# Mutations in a nanobody modelled against a Shewanella helix-turn-helix protein

The target was a helix-turn-helix domain-containing protein from Shewanella.

Target sequence: MQLHEKGRFRMAKAAAASGAKLLAMGRRLRQMTQEEVASAYGVNVKTYRRWEKGQSPVPYDDLCAICADIFALDLFNLRGLADAA

Starting nanobody (both chains are numbered sequentially, without an antibody scheme): QVQLVESGGGLVQAGGSLRLSCAASRSVPNIVRMGWYRQAPGKQRELVADIFFLGITNYADSVKGRFTIARDNAKNTAYLQMNSLKPEDTAVYYCNAIRYNRGRVELWGQGTQVTVSS

Predicted starting complex, target first:
């Protein structure tokens, strides 16, 4: 069983559906600009853009709050959509 | 300090209608979610309906098809149209809002009594 080389590599990449990808997906699903999300959440737009670009990791609590309260999306369902893409 | 001000409660016969209103006491940005909870004597407070800034709505199963929630984002006001009222809808109705101001802030109104007589 040679899951070691390709299996682990692919699982590691699949498990890294990043907060950046989830934020971008949620925002596009809701047809919002980055400025609109940052304004609604009360975070500096430059900080939000760094989160979406993966230049700074979005904290888990901020990801959860934005998805639930701003996007009105279940993070589990959003992650499922990201993994299927 | 932002306060939520409710109106529109009262006494109504079964089958009747009421419209609840909830307004923020002053204009503030970042009210991202508004809704109503209700609590009858001896019961736990339960979500009735909520509405997000984007217009997405959720309803408790017990009120689906009878109640409609709406909001006016410019006025920071939410409305609950309550049709086909039943005695089991009798409760104190509390307005709720989620606001982001250096963190998540949850706001509650003082509540308004709705009484549905048979």
């Amino acid at each position: 069983m040679q899951l070691h080389e390709k299996g682990r590599f692919r699982m590691a990449k699949a498990a890294a559906a990043s907060g950046a990808k989830l934020l971008a997906m949620g925002r596009r699903l809701r047809q919002m600009t980055q400025e609109e999300v940052a304004s609604a959440y009360g975070v500096n737009v430059k900080t939000y853009r760094r989160w979406e670009k993966g230049q700074s990791p979005v904290p888990y609590d901020d990801l959860c709050a934005i998805c639930a309260d701003i996007f009105a999306l279940d993070l589990f369902n959003l992650r499922g959509l990201a993994d299927a893409a | 300090q932002v306060q939520l001000v409710e109106s529109g409660g009262g006494l109504v016969q079964a089958g009747g209608s009421l419209r609840l209103s909830c307004a923020a006491s002053r204009s503030v940005p970042n009210i991202v979610r508004m809704g109503w909870y209700r609590q009858a004597p001896g019961k736990q407070r339960e979500l009735v309906a909520d509405i997000f800034f984007l217009g997405i709505t959720n309803y408790a199963d017990s009120v689906k098809g009878r109640f409609t929630i709406a909001r006016d984002n410019a006025k920071n006001t939410a409305y609950l149209q309550m049709n086909s009222l039943k005695p089991e809808d009798t409760a104190v109705y509390y307005c709720n809002a989620i606001r982001y101001n250096r963190g998540r802030v949850e706001l509650w109104g003082q509540g308004t009594q709705v009484t549905v007589s048979s």

All structures and changes in binding described here were predicted by computation, and none was measured.

1. Once N30T was in the sequence, predicted affinity was higher than that of the starting nanobody. Asn30, in CDR1, had formed a hydrogen bond to the backbone of target Ser39, whereas Thr30 made no lasting contact. Elsewhere, binder Arg33 added packing to its salt bridge with target Asp69. The lost hydrogen bond was evidently dispensable, and the benefit may have come indirectly from the seating of the loop. This mutant became the template, the best design so far and the basis for further mutation.

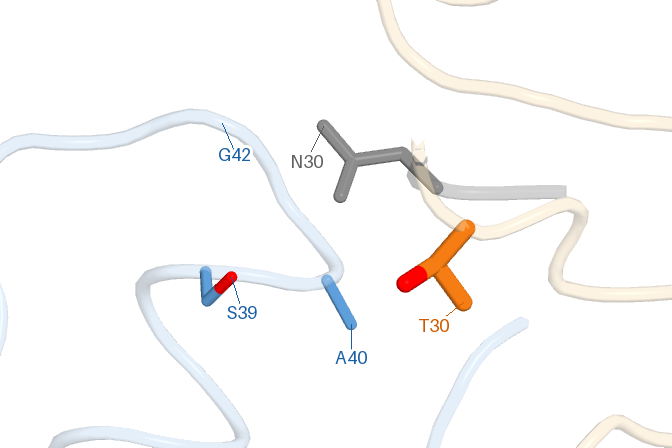
N30T near target Ser39, Ala40 and Gly42, with the old side chain in gray, the new one in orange and target residues in blue. Here and below, any dashes link polar atoms that lie close in one sampled model; some don't hold up in repeat predictions, and the text doesn't count them.

2. In the computational screen, R33K/I98H was predicted to weaken binding greatly. In the template, Arg33 of CDR1 lay against target Asp69 and paired with its charge, while Ile98 of CDR3 only grazed the same residue. The mutant could not be placed reliably on the target. Lysine keeps the positive charge but lacks arginine's flat, multiply hydrogen-bonding end, and histidine brings a polar ring. Either change could have been responsible, and neither was kept.

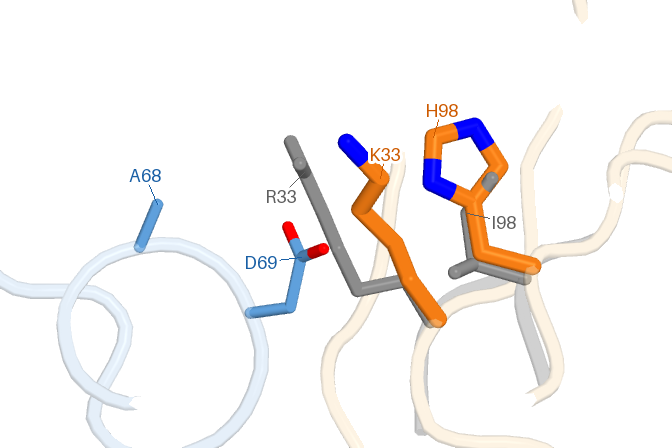
R33K/I98H beside target Ala68 and Asp69.

3. The next mutant carried F52W, which lowered predicted affinity relative to the template. Phe52, in CDR2, had rested on target Asp69 and Ala72. Trp52 kept both contacts and added hydrogen bonding to the backbone of target Ala68 and Asp69, but binder Val32 lost its packing against Asp69. The larger ring may have been accommodated at a neighbor's expense in this setting. The template was retained.

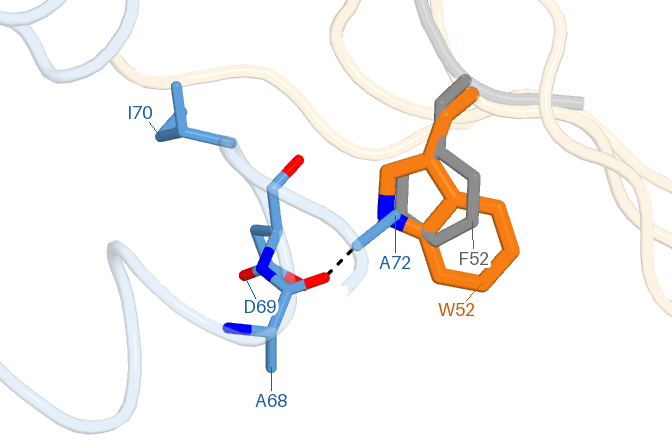
F52W with target Ala68, Asp69, Ile70 and Ala72.

4. The F52L mutant was predicted to bind much less strongly than the template. Leu52 still reached target Ala72 but no longer covered Asp69, and binder Arg33 also stopped packing there. Leucine is hydrophobic, but it probably could not supply the broad face of the ring and had no polar group to offer in exchange. The mutation was dropped.

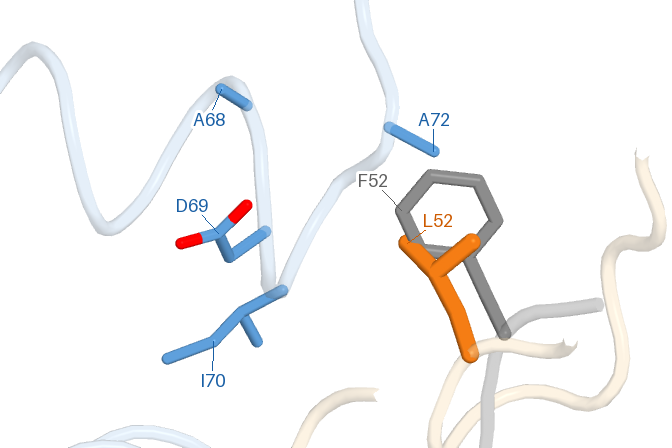
F52L with target Ala68, Asp69, Ile70 and Ala72.

5. With L54R in place, predicted affinity was about the same. Leu54 of CDR2 had lain against target Arg30 and Met32. Arg54 kept the Met32 contact, hydrogen-bonded to the backbone of target Gln31 and formed a salt bridge with target Glu36. Packing on Arg30 disappeared, as did that of binder Arg33 on target Asp69. The new polar bonds perhaps only repaid these losses and the cost of ordering a long side chain. The template stood.

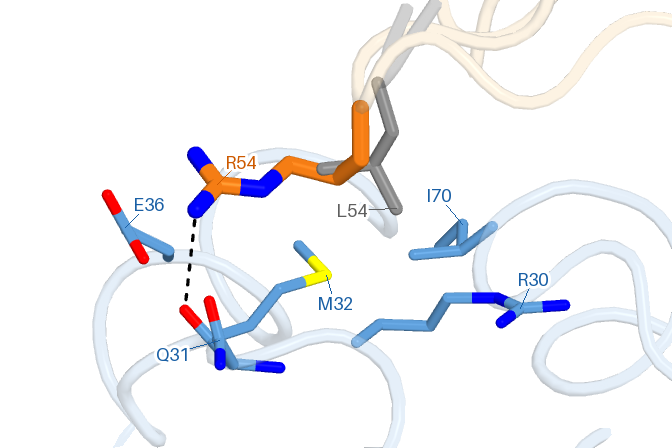
L54R among target Arg30, Gln31, Met32, Glu36 and Ile70.

6. F52N was predicted to leave binding essentially unchanged. Asn52 gave up the ring's contacts with target Asp69 and Ala72 and instead hydrogen-bonded to the backbone of target Ile70. At the same time, neighboring binder Phe53 settled onto target Met32, Ala40 and Ile70. This new hydrophobic contact plausibly compensated for the missing ring, but the mutant did not replace the template.

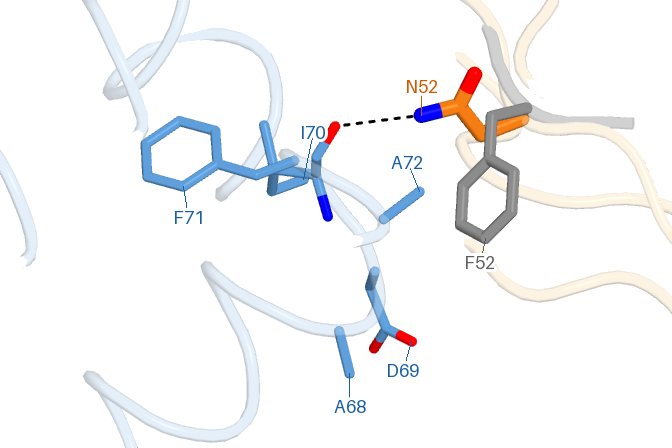
F52N beside the target stretch from Ala68 to Ala72.

7. The pair R33Q/Y100R sharply lowered the modelled affinity. In the template, Arg33 formed its salt bridge with target Asp69, and Tyr100 of CDR3 hydrogen-bonded to that residue while packing on it and on target Tyr41 and Ala65. No dependable bound structure emerged for the mutant. A positive charge at position 100 apparently could not make up for removing both the original charge and the aromatic ring, although the two effects could not be separated. Both mutations were discarded.

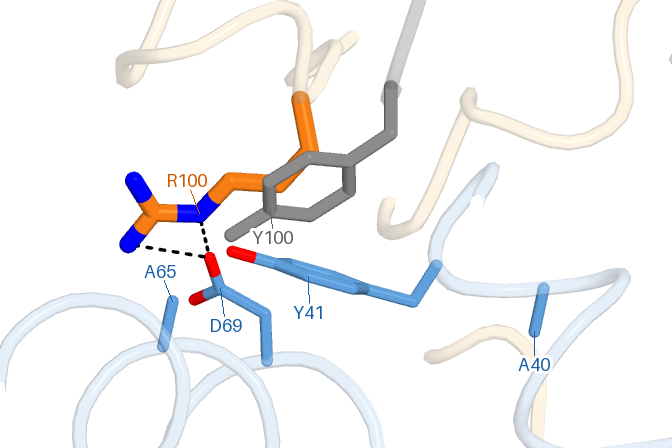
Y100R with target Ala40, Tyr41, Ala65 and Asp69.

8. The L54T mutant was predicted to bind more strongly than the template. Where leucine had packed on target Arg30 and Met32, Thr54 only brushed Met32 and Ile70, and binder Arg33 lost its packing on target Asp69. However, binder Phe53 now lay on target Met32, Ala40 and Ile70, this time with Phe52 still present. The smaller residue probably gave the adjacent ring room to reach this nonpolar patch. N30T/L54T became the template.

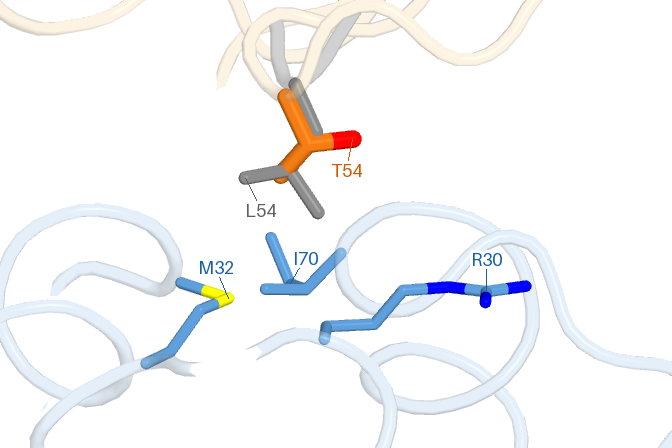
L54T near target Arg30, Met32 and Ile70.

9. Once Y100F was introduced, predicted affinity remained much as it had been. In this template, Tyr100 packed on target Tyr41 and Asp69 and donated a hydrogen bond to the latter. Phe100 lacked that bond but kept the packing and extended it to target Ala65 and Ile70. The ring therefore seemed to matter more than the hydroxyl, whose loss may have been balanced by wider contact. Tyrosine was retained.

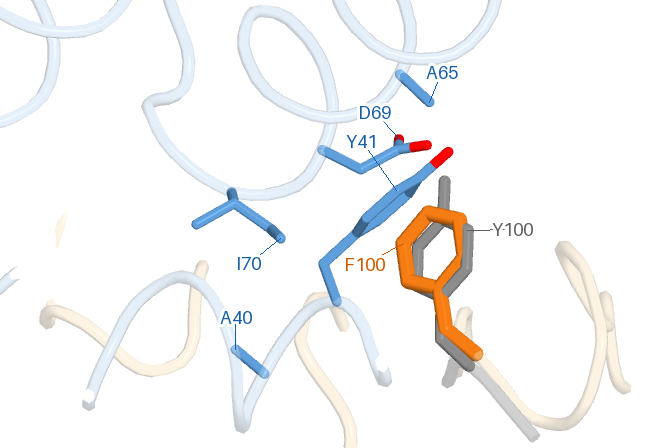
Y100F with target Ala40, Tyr41, Ala65, Asp69 and Ile70.

10. The screen predicted that V32F would weaken binding severely. Val32 of CDR1 had nestled against target Ala40, Asp69 and Ile70, all helical residues. With phenylalanine there, the model found no convincing way to dock the nanobody. A space suited to a compact, branched side chain was probably too tight for a ring, and valine stayed.

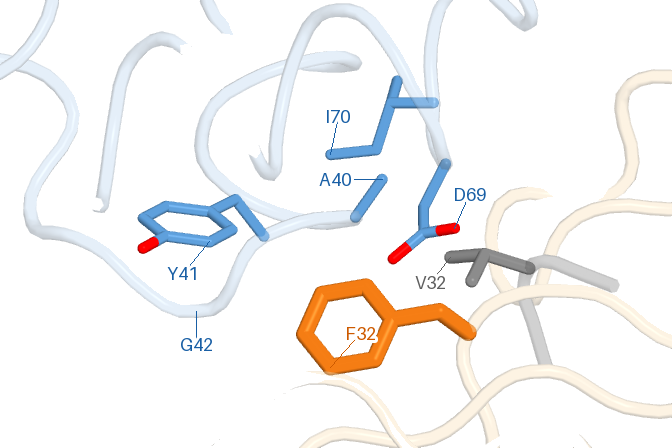
V32F with target Ala40, Tyr41, Gly42, Asp69 and Ile70.

11. F52N was then examined on the template containing Thr54, where it lowered predicted affinity by a large margin. Asn52 again bonded to the backbone of target Ile70 and this time touched Ala72, but the ring's packing on Asp69 was gone, although binder Arg33 regained its own. A likely reason for the contrast with mutant 6 was that Phe53 was already engaged in this template, so recruiting it could no longer offset the loss. The mutation was not kept.

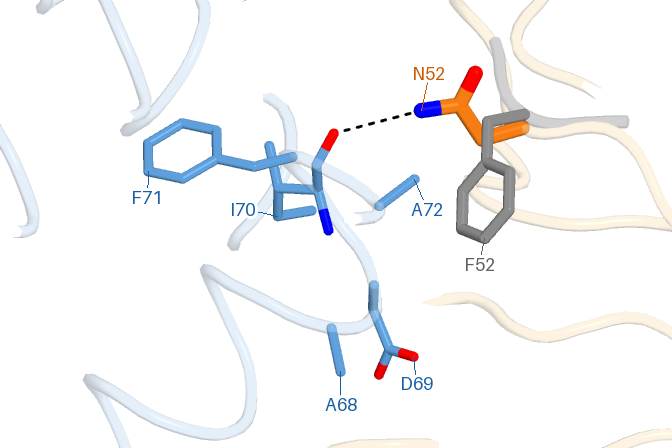
F52N on the Thr54 template, beside target Ala68 to Ala72.

12. The F53A mutant was expected to bind less strongly than the template. Phe53 of CDR2 had spanned target Met32, Ala40 and Ile70, whereas Ala53 kept no stable contact with the target. A methyl group was presumably too short to cover this patch. The result supported the idea that L54T had helped through its neighbor, and Phe53 was retained.

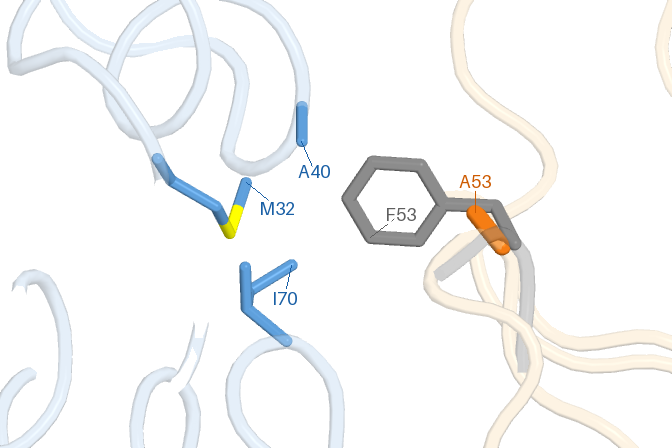
F53A opposite target Met32, Ala40 and Ile70.

13. With F52W/I98V in the sequence, predicted affinity rose. Trp52 preserved phenylalanine's packing on target Asp69 and Ala72 and added hydrogen bonding to the backbone of Ala68 and Asp69, as an indole NH permits. Val98, like isoleucine, only skimmed target Asp69. Unlike in mutant 3, binder Val32 kept its contacts. The smaller residue at 98, the earlier L54T, or both may have allowed tryptophan to fit, but neither new mutation was tested alone on this template. Both were carried forward in the new template.

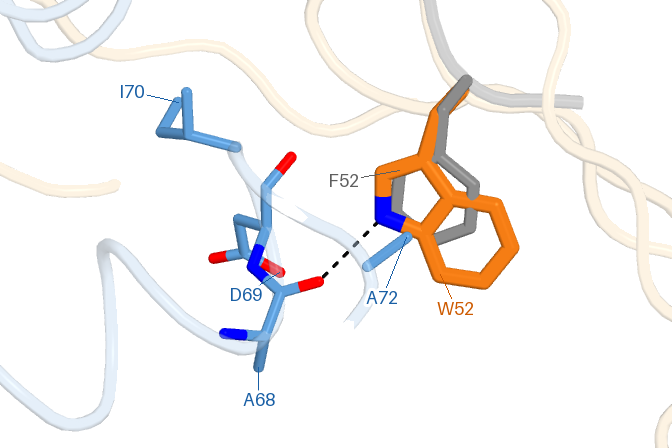
F52W, from the double mutant, with target Ala68, Asp69, Ile70 and Ala72.

14. In the screen, I56K was predicted to weaken binding drastically. Ile56 of CDR2 had packed against target Arg30 and Ala72, and the lysine mutant yielded no trustworthy complex. Replacing a branched hydrocarbon with a flexible cation probably cost that packing and brought like charges together near Arg30. Isoleucine remained.

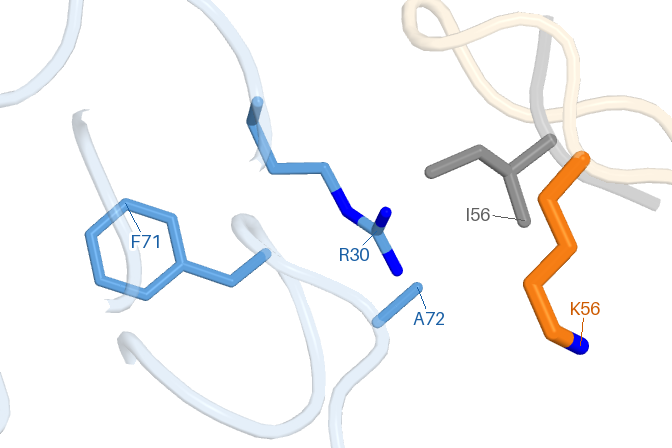
I56K near target Arg30, Phe71 and Ala72.

15. The next mutation, W52N, left predicted affinity far below that of the template. Asn52 held on to target Ala72 and bonded to the backbone of Ile70, but lost tryptophan's packing on Asp69 and its backbone bonding to Ala68 and Asp69. As in mutant 11, a small amide appeared to be a poor substitute for a ring once Phe53 was seated. Tryptophan was kept.

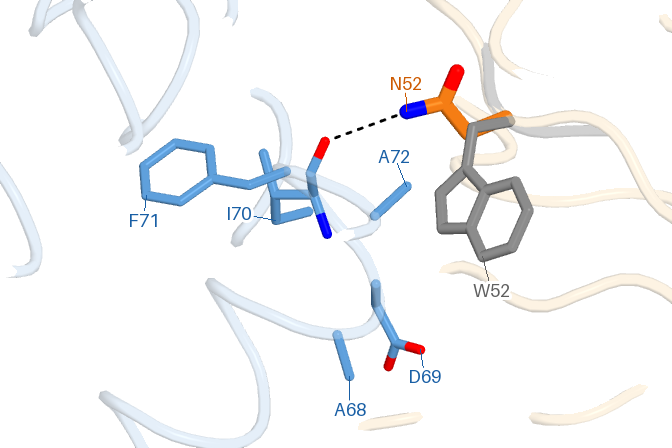
W52N beside target Ala68 to Ala72.

16. The W52M/V98Y mutant was predicted to bind far less strongly than the template. Met52 lay on target Asp69, Ile70 and Ala72 without tryptophan's backbone hydrogen bonds, while Tyr98 went well beyond valine's glancing touch, packing on Asp69 and hydrogen-bonding to it. Binder Thr30 gained contact with target Ala40, but binder Val32 lost Ala40 and binder Ile56 lost target Ala72. These shifts suggested a less favorable seating of the nanobody, for which neither mutation could be blamed alone. The template was unchanged.

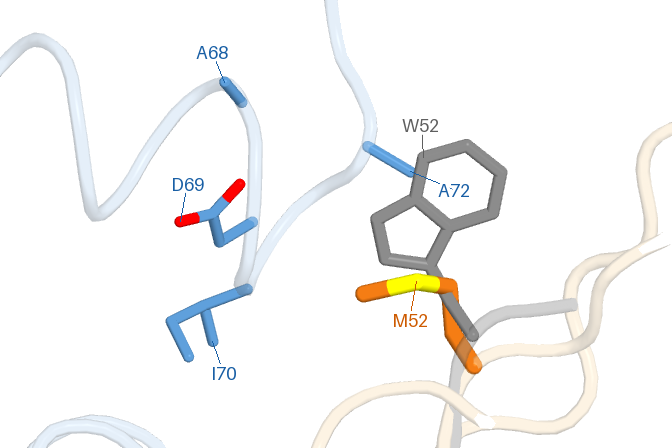
W52M with target Ala68, Asp69, Ile70 and Ala72.

17. Once R104L was made, predicted affinity fell steeply. Arg104 of CDR3 had formed a salt bridge with target Asp69, and without it no binding mode could be assigned with confidence. Leucine offers neither a charge nor a hydrogen-bond donor, so it probably left the carboxylate short of a partner. The mutation was not adopted.

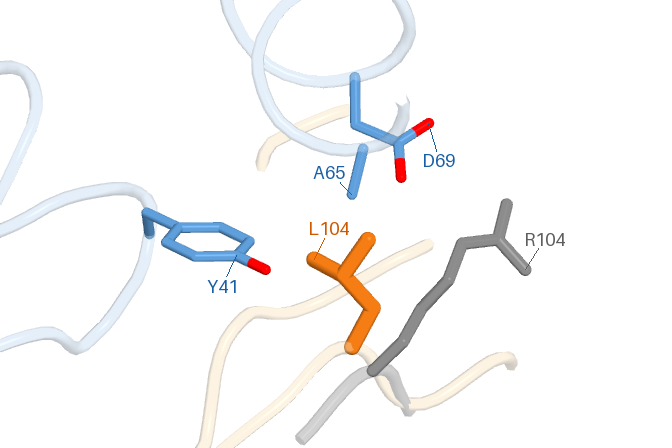
R104L laid onto the template's pose, near target Tyr41, Ala65 and Asp69.

18. R104Y was predicted to weaken binding greatly. It removed the same salt bridge to target Asp69, and the position of the nanobody again became uncertain. Tyrosine can donate a hydrogen bond but is neutral and rigid, so the two substitutions together suggested a need for arginine's charge and reach. Arg104 stayed.

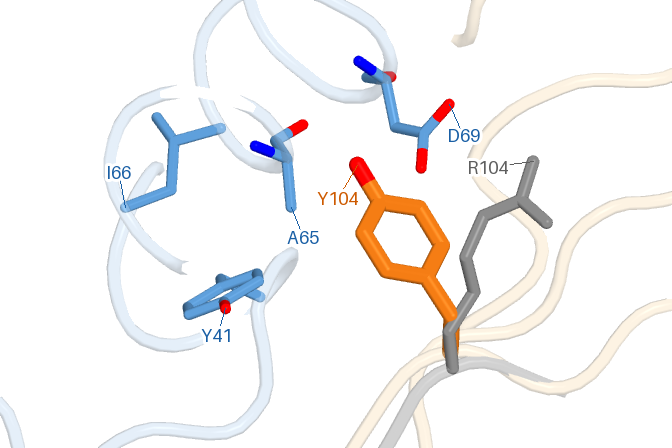
R104Y laid onto the template's pose, near target Tyr41, Ala65, Ile66 and Asp69.

The best design overall was mutant 13, carrying N30T/F52W/L54T/I98V. It was predicted to bind far better than the starting nanobody, and its interface was modelled with confidence.

Final sequence: QVQLVESGGGLVQAGGSLRLSCAASRSVPTIVRMGWYRQAPGKQRELVADIWFTGITNYADSVKGRFTIARDNAKNTAYLQMNSLKPEDTAVYYCNAVRYNRGRVELWGQGTQVTVSS

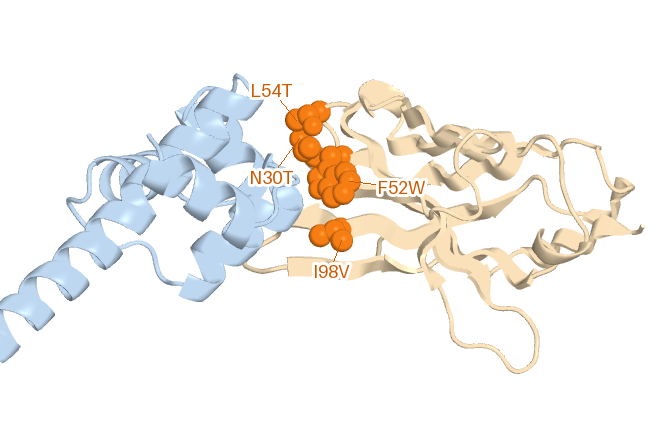
The final complex, with the target in pale blue, the nanobody in pale orange and the side chains that differ from the start as orange spheres.

The predictions favored a binder that surrounded target Asp69 with both polar partners and close packing. Arg104 supplied the salt bridge, and Tyr100 laid a ring against Asp69 and target Tyr41, where phenylalanine served about equally well. Position 52 was best filled by an aromatic residue covering target Asp69 and Ala72, with tryptophan and its backbone hydrogen bonds favored in the company of Thr54 and Val98. Arg33 was prudent to keep, although it was changed only in double mutants and was not among the principal contacts of the final model.

Around this center, the predictions favored nonpolar side chains of the appropriate size: compact Val32 against target Ala40, Asp69 and Ile70, aromatic Phe53 over target Met32, Ala40 and Ile70, and Ile56 against target Arg30 and Ala72. Binder positions 30, 54 and 98 did well with small residues that made little contact themselves. The models disfavored bulk at 32, truncation at 53, a positive charge at 56, neutral replacements at 104, and loss of the ring at 52 once Phe53 was engaged. Added hydrogen bonds or salt bridges brought no predicted gain when existing packing was sacrificed for them.